Designing a nanobody against rifampin ADP-ribosyltransferase

The target is a bacterial NAD(+)--rifampin ADP-ribosyltransferase.

Target sequence: MTGPFLHGTRAAFAPGDLVLPGRPSHFRPERPLMHVYFTTRPEAAAWGAELAAALALEAADPPEARVYEVEPTGPFEDDPNVTDKKFPGNPTRSYRSRAPLRVVGEVSDWPRHSPKELEVMLTGLARLRAQGLDVVYD

Starting nanobody, numbered sequentially along the chain: QVQLVESGGGLVQAGGSLRLSCAASGSIYVISIMGWYRQAPGKERELVAAIAIFDGGTYYADSVKGRFTISRDNAKNTVYLQMNSLKPEDTAVYYCAAKLMLSSADYWGQGTQVTVSS

The two are predicted to dock like this:
């Protein structure tokens, strides 16, 4: 498994910082995440950053979407929220770890989704939650 | 719930081509992966190709690399499998499968028969 590994977020980091498990979930803010999430796919990292920023609870000044190159510091596995055993080889190339990610640096030129694409995604996730069909594996 | 409907199967001579379609519909809108399995009589179902809906990442089984191409239509929740240079060993029922974001449920189509004559 080769990188670069990417982490999308609303948090600001400097090189050498650790992305720690235990951050509030943007889907269930009252429950801290037991994993940190990352991917080798720039478009998937972009979704992570854009959703983290868009789902921030404070409306006055939404935080900036950011993508970082990271190094996992421990074992990691496929992200069960976006793939499962039906798809060995994990086309999403999305992962999670209970160990921190080490920040290598910020990626400044990452692909952005259109406001319409983001609206469609947020609407779909909200519909899952409203119907009680969302299952967050963490 | 999500429904997956396959089309495009049929009978074709070896060396020929077919294009399969799988359309997703239903009340759950967020699909993360779609793909194709196939099952020949007496054999286990095998993954043929898959595509990550959000970023276009693809997977192909070694037996079909260079001959089959999976693609997506972002506007229609539809994926296609272009099957070229077909061989008799490609004969199988082809099933569409999906992974929905944040769901553990299995989503499968009913299957479409592909028969490749020598």
């Amino acid at each position: 498994m080769t990188g670069p590994f990417l982490h999308g977020t609303r948090a600001a980091f400097a090189p050498g910082d650790l992305v720690l498990p235990g951050r509030p979930s943007h889907f269930r803010p009252e429950r801290p995440l037991m994993h940190v999430y990352f991917t080798t796919r720039p478009e998937a990292a972009a979704w992570g950053a854009e959703l983290a920023a868009a789902l921030a609870l404070e409306a006055a000044d939404p935080p900036e979407a950011r993508v970082y190159e990271v190094e996992p510091t421990g074992p990691f596995e496929d992200d069960p929220n976006v793939t499962d055993k039906k798809f060995p080889g994990n086309p999403t190339r999305s992962y999670r770890s209970r160990a921190p990610l080490r920040v290598v640096g910020e990626v400044s030129d990452w692909p952005r989704h259109s406001p319409k694409e983001l609206e469609v995604m947020l609407t779909g996730l909200a519909r899952l939650r409203a119907q009680g069909l969302d299952v967050v594996y963490d | 719930q999500v429904q997956l409907v396959e089309s495009g199967g049929g009978l074709v001579q070896a060396g020929g081509s077919l294009r399969l379609s799988c359309a997703a519909s239903g009340s759950i809108y967020v699909i993360s992966i779609m793909g194709w399995y196939r099952q020949a009589p007496g054999k286990e179902r095998e993954l043929v190709a898959a595509i990550a809906i959000f970023d276009g990442g693809t997977y192909y089984a070694d037996s079909v690399k260079g001959r089959f191409t999976i693609s997506r239509d972002n506007a229609k929740n539809t994926v296609y499998l272009q099957m070229n240079s077909l061989k008799p060993e490609d004969t199988a029922v082809y099933y569409c499968a999906a992974k929905l974001m944040l769901s553990s449920a299995d989503y499968w189509g009913q299957g479409t028969q592909v028969t490749v004559s020598s």

All structures and binding outcomes described here are computed predictions rather than measurements.

1. With the starting binder as the reference, what does I33M in CDR1 do? Result: predicted binding is reduced. Like isoleucine, methionine rests against the target's Thr83, Phe87, Pro91 and Thr92, so the contacts alone do not explain the loss. A stiffer, branched side chain may fit this patch better.

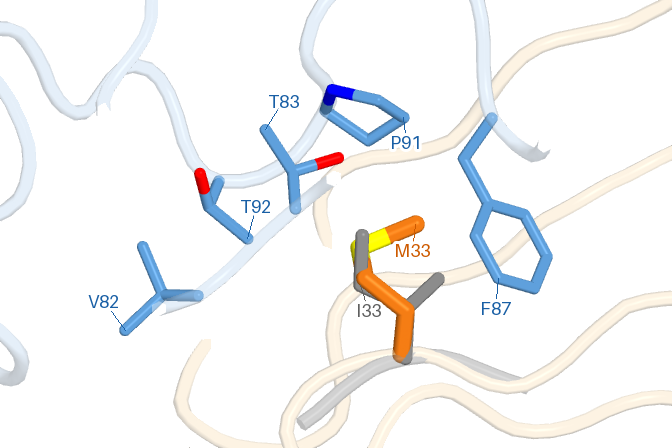
I33M beside target Thr83, Phe87, Pro91 and Thr92, with the old side chain gray, the new one orange and target residues blue. In every panel, a dashed line is a polar contact in that particular model; the text goes by what most predictions agree on, which may be fewer bonds.

2. How does the binder fare with V30T + M101T, in CDR1 and CDR3? Result: the pair reduces predicted binding. Thr30 keeps valine's contacts with target Gly124, Leu125 and Leu128, while Thr101 only grazes target Val82, against which methionine packs. Both mutations bring a hydroxyl to a nonpolar surface, and either could be responsible.

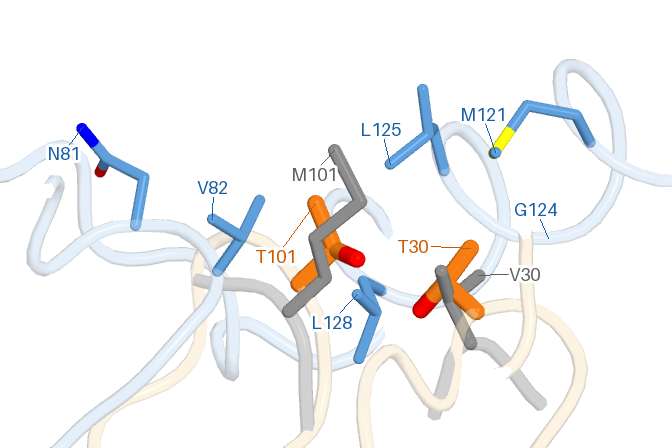
V30T + M101T near target Val82, Gly124, Leu125 and Leu128.

3. What follows from S32L + G57Q, in CDR1 and CDR2? Result: predicted binding is greatly reduced, and the candidate cannot be placed reliably on the target. In the reference, Ser32 hydrogen-bonds to the backbone of target Val82, and Gly57 lies at the edge of target Arg41 and Pro91. Leucine's side chain cannot make that bond, and both mutations add bulk, but their effects cannot be separated.

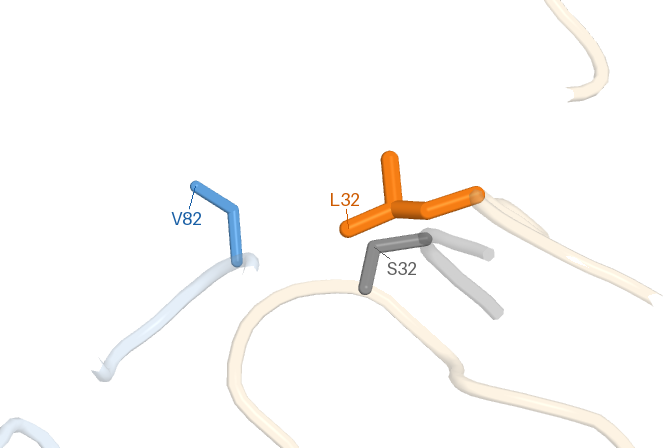
S32L beside target Val82.

4. Does Y59H in CDR2 make a difference? Result: predicted binding is improved, and this candidate becomes the reference. Tyrosine only brushes target Pro88 and Pro91, whereas histidine settles against Pro88 and Gly89, suggesting that the smaller ring suits this loop. Elsewhere, binder Tyr29 gains a hydrogen bond to target Glu117, and binder Leu102 loses contact with target Val136.

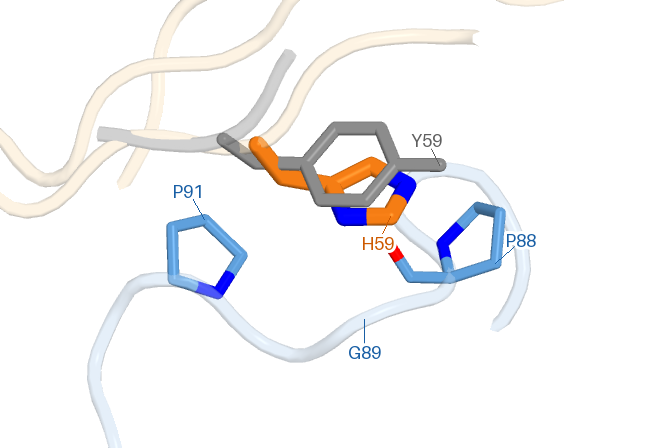
Y59H with target Pro88, Gly89 and Pro91.

5. What happens when D55R reverses a charge in CDR2? Result: predicted binding is reduced. Asp55 forms a salt bridge with target Arg41 and touches target Glu43; arginine keeps only the Glu43 contact. Replacing that bridge with a like charge plausibly costs binding in the model. Binder Gly57 gains a backbone hydrogen bond with target Pro91, but binder Tyr29 loses its bond to target Glu117.

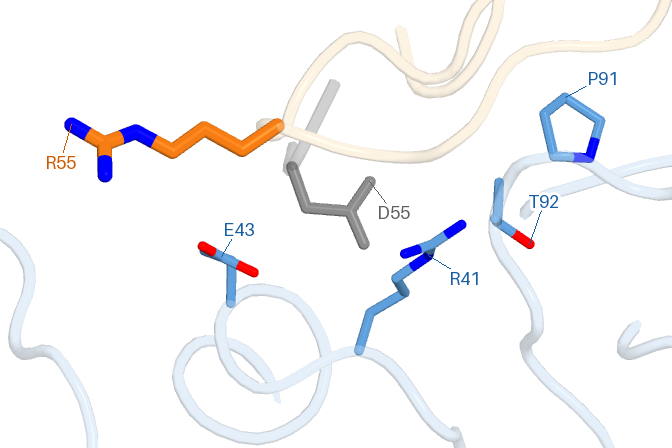
D55R near target Arg41 and Glu43.

6. What is the effect of F54N + S103Y, in CDR2 and CDR3? Result: this candidate has reduced predicted binding. Phe54 lies against target Trp47 and Met121, while Asn54 keeps Trp47, adding a backbone hydrogen bond, but loses Met121. Position 103 makes only glancing contact either way. The missing hydrophobic ring is a likely cause, though it is not tested alone.

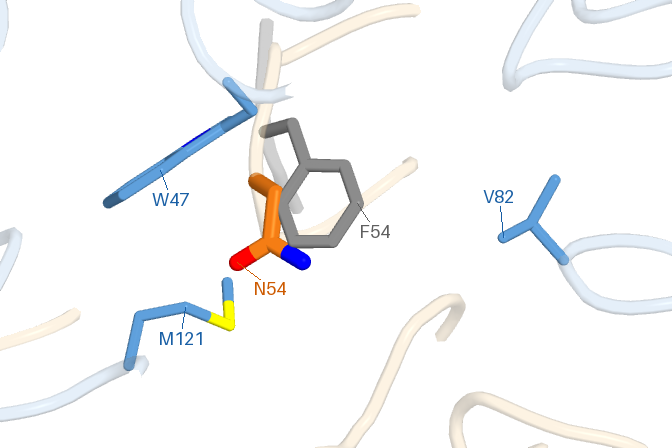
F54N with target Trp47 and Met121.

7. And S27T, which adds a methyl group in CDR1? Result: predicted binding is essentially unchanged, so the reference keeps serine. Serine skims target Val120 and threonine skims target Arg127, so neither appears to contribute much.

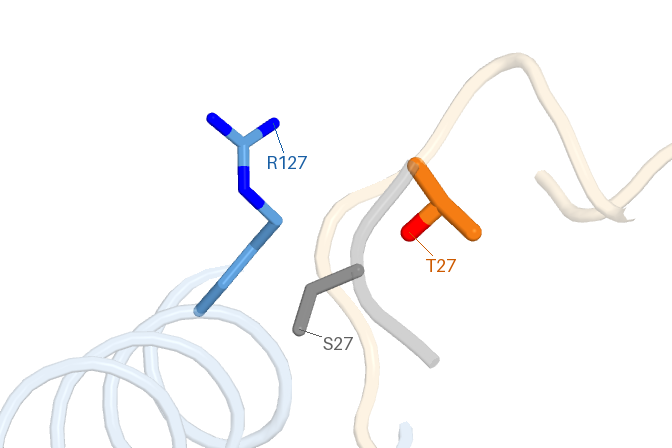
S27T near target Arg127, with the old binder laid onto the new pose.

8. How does K99R, which keeps a positive charge in CDR3, compare? Result: predicted binding is sharply reduced. Lys99 hydrogen-bonds to the backbone of target Pro80 and lies along Val82, Thr83, Asp84 and Phe87. Arginine retains the bond and adds a salt bridge with Asp84, yet of that packing only Phe87 remains. Binder Tyr29 also loses its bond to target Glu117. Lysine's slender shape seems to matter more than an extra charge pair.

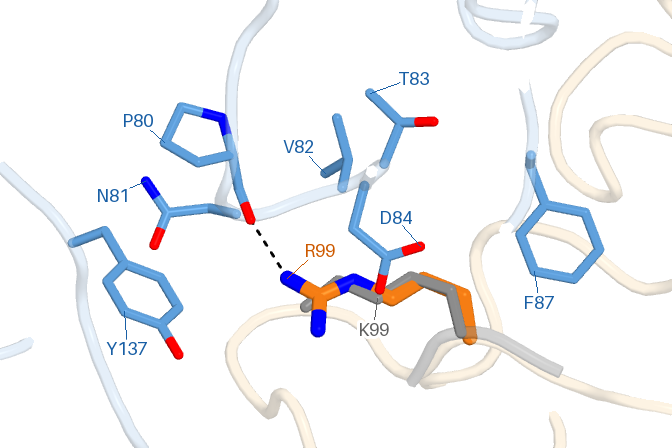
K99R among target Pro80, Val82, Thr83, Asp84 and Phe87.

9. What does moving a side-chain branch with L102I do in CDR3? Result: it reduces predicted binding. The backbone hydrogen bonds with target Asn81 and Val135 survive, as does contact with target Phe27, but packing shifts from target Asn81 to Asp134. The bond from binder Tyr29 to target Glu117 is lost too. Branching close to the backbone may fit less well here.

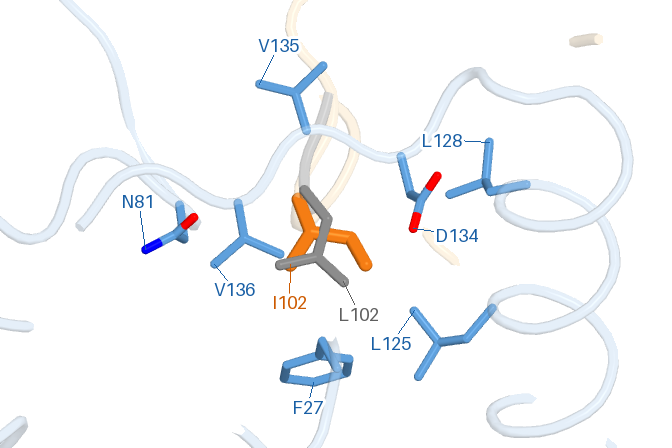
L102I with target Phe27, Asn81, Asp134 and Val135.

10. What comes of I33R + F54H, in CDR1 and CDR2? Result: predicted binding is greatly reduced, with no dependable model of the complex. In the reference, Ile33 covers the target patch around Phe87 and Pro91, and Phe54 meets target Trp47 and Met121. Adding charge or polarity at both largely nonpolar sites is probably too disruptive, although each mutation's share is unknown.

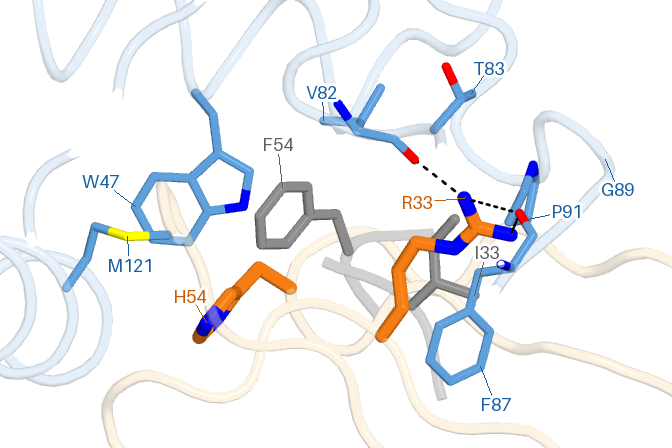
I33R + F54H with target Trp47, Phe87, Pro91 and Met121.

11. What if K99L makes this CDR3 position nonpolar? Result: predicted binding is strongly reduced, and the binder's placement becomes uncertain. Leucine is shorter than lysine and has no amino group to offer the backbone of target Pro80. Together with K99R, this suggests that the site needs both a slim chain and a polar tip.

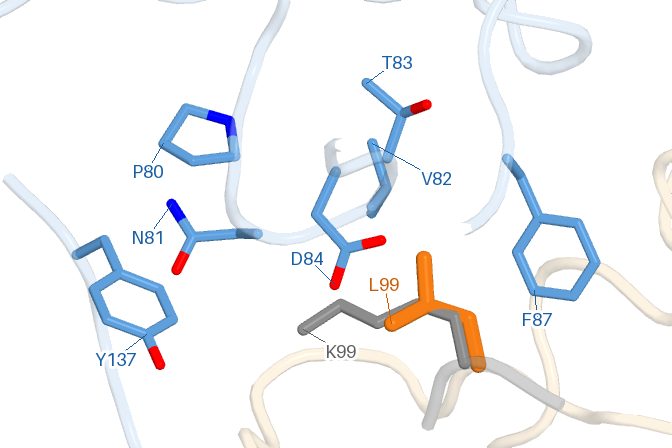
K99L among target Pro80, Val82, Asp84 and Phe87.

12. How does CDR1 respond to S27M + I33E? Result: predicted binding is reduced. Met27 gains packing against target Arg127 and Leu128, while Glu33 hydrogen-bonds to target Thr83 but loses target Pro91. A charge against target Phe87 may outweigh the gains, though Met27 could also contribute to the decline.

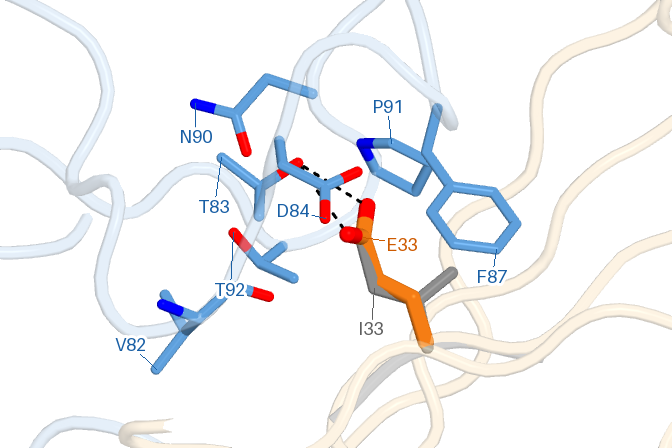
I33E beside target Thr83, Phe87, Pro91 and Thr92.

13. What does G57D + L102F, in CDR2 and CDR3, bring? Result: predicted binding is improved, and both mutations join Y59H in the reference. Asp57 contacts target Arg41 and Pro91 and takes over the Arg41 salt bridge from binder Asp55, which now hydrogen-bonds to the backbone of target Glu43 and Ala44. Phe102 keeps leucine's contacts and backbone bonds and also reaches target Val136. The relocated charge pair, the larger nonpolar surface, or both may help.

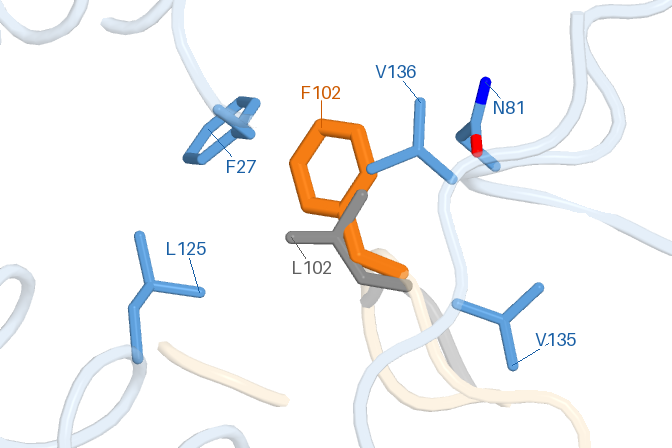
L102F with target Phe27, Asn81, Val135 and Val136.

14. Does adding a hydroxyl with A98S in CDR3 matter? Result: it improves predicted binding and is carried into the reference. Ala98 only brushes target Lys86 and Phe87, whereas Ser98 hydrogen-bonds to Lys86 through its backbone. Alanine makes that bond in the starting model too, so serine may act indirectly by steadying the loop. Binder His59 also gains a bond to the backbone of target Pro88, while binder Tyr29 loses its bond to target Glu117.

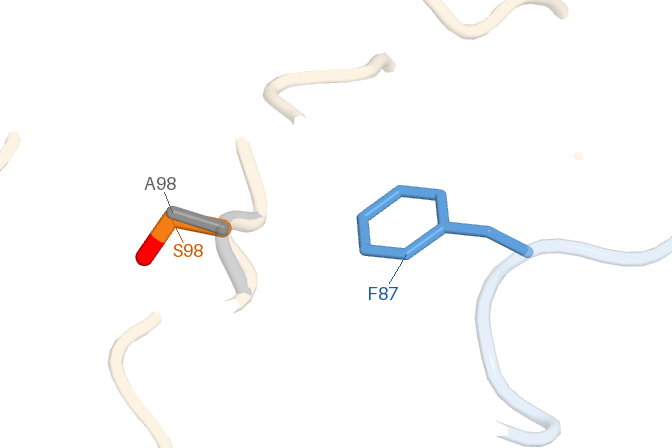
A98S beside target Phe87.

15. What happens with A50S + D55E, both in CDR2? Result: predicted binding is improved, making this candidate the reference. Position 50 touches target Phe87 with either side chain. Glu55 gives up aspartate's bonds to the backbone of target Glu43 and Ala44, makes a backbone hydrogen bond to target Arg41, and rests against Arg41, Ala44 and Thr92. Its charge no longer sits close to Glu43, which may ease repulsion, but neither mutation is tested alone.

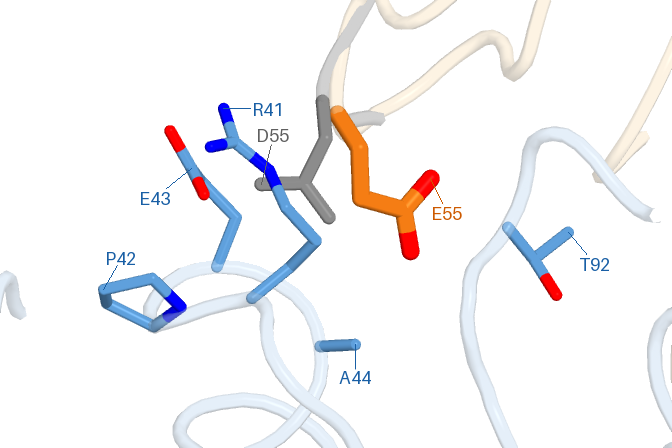
D55E among target Arg41, Glu43, Ala44 and Thr92.

The best design overall carries A50S + D55E + G57D + Y59H + A98S + L102F. Its interface is modelled with confidence, and its predicted binding is greatly improved over the start.

Final sequence: QVQLVESGGGLVQAGGSLRLSCAASGSIYVISIMGWYRQAPGKERELVASIAIFEGDTHYADSVKGRFTISRDNAKNTVYLQMNSLKPEDTAVYYCASKLMFSSADYWGQGTQVTVSS

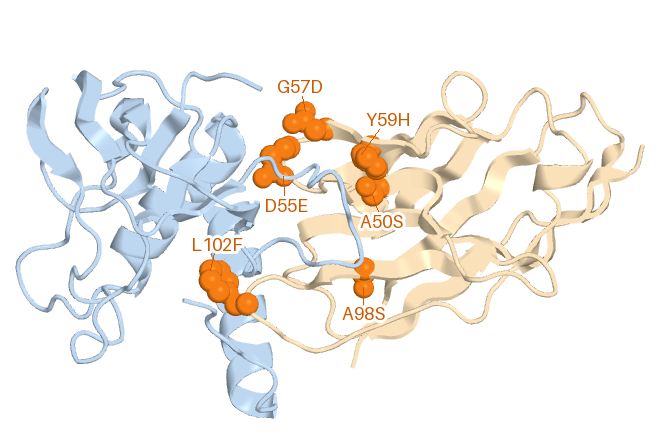
The final complex, with the target pale blue, the binder pale orange and side chains that differ from the start as orange spheres.

The predictions favor a binder that closely fits the target loop from Pro80 to Thr92. The clearest preferences there are lysine at binder position 99, isoleucine at 33, histidine over tyrosine at 59 and serine over alanine at 98. Binder Ser32 bonds to the loop's backbone, while binder Tyr37, Ser98, Asp106 and Trp108 surround target Lys86.

Around that core, the favored design has phenylalanine at 54 against target Trp47 and Met121, nonpolar residues at 30 and 101, and acidic residues at 55 and 57 near target Arg41. Its Phe102 combines ring packing with backbone bonds to target Asn81 and Val135. Support for these choices comes mostly from paired mutations.

The predictions argue against arginine or leucine at binder position 99, methionine at 33, arginine at 55 and isoleucine at 102. Less certainly, they disfavor bulk at 32, charge at 33, and polar replacements at 30, 54 and 101.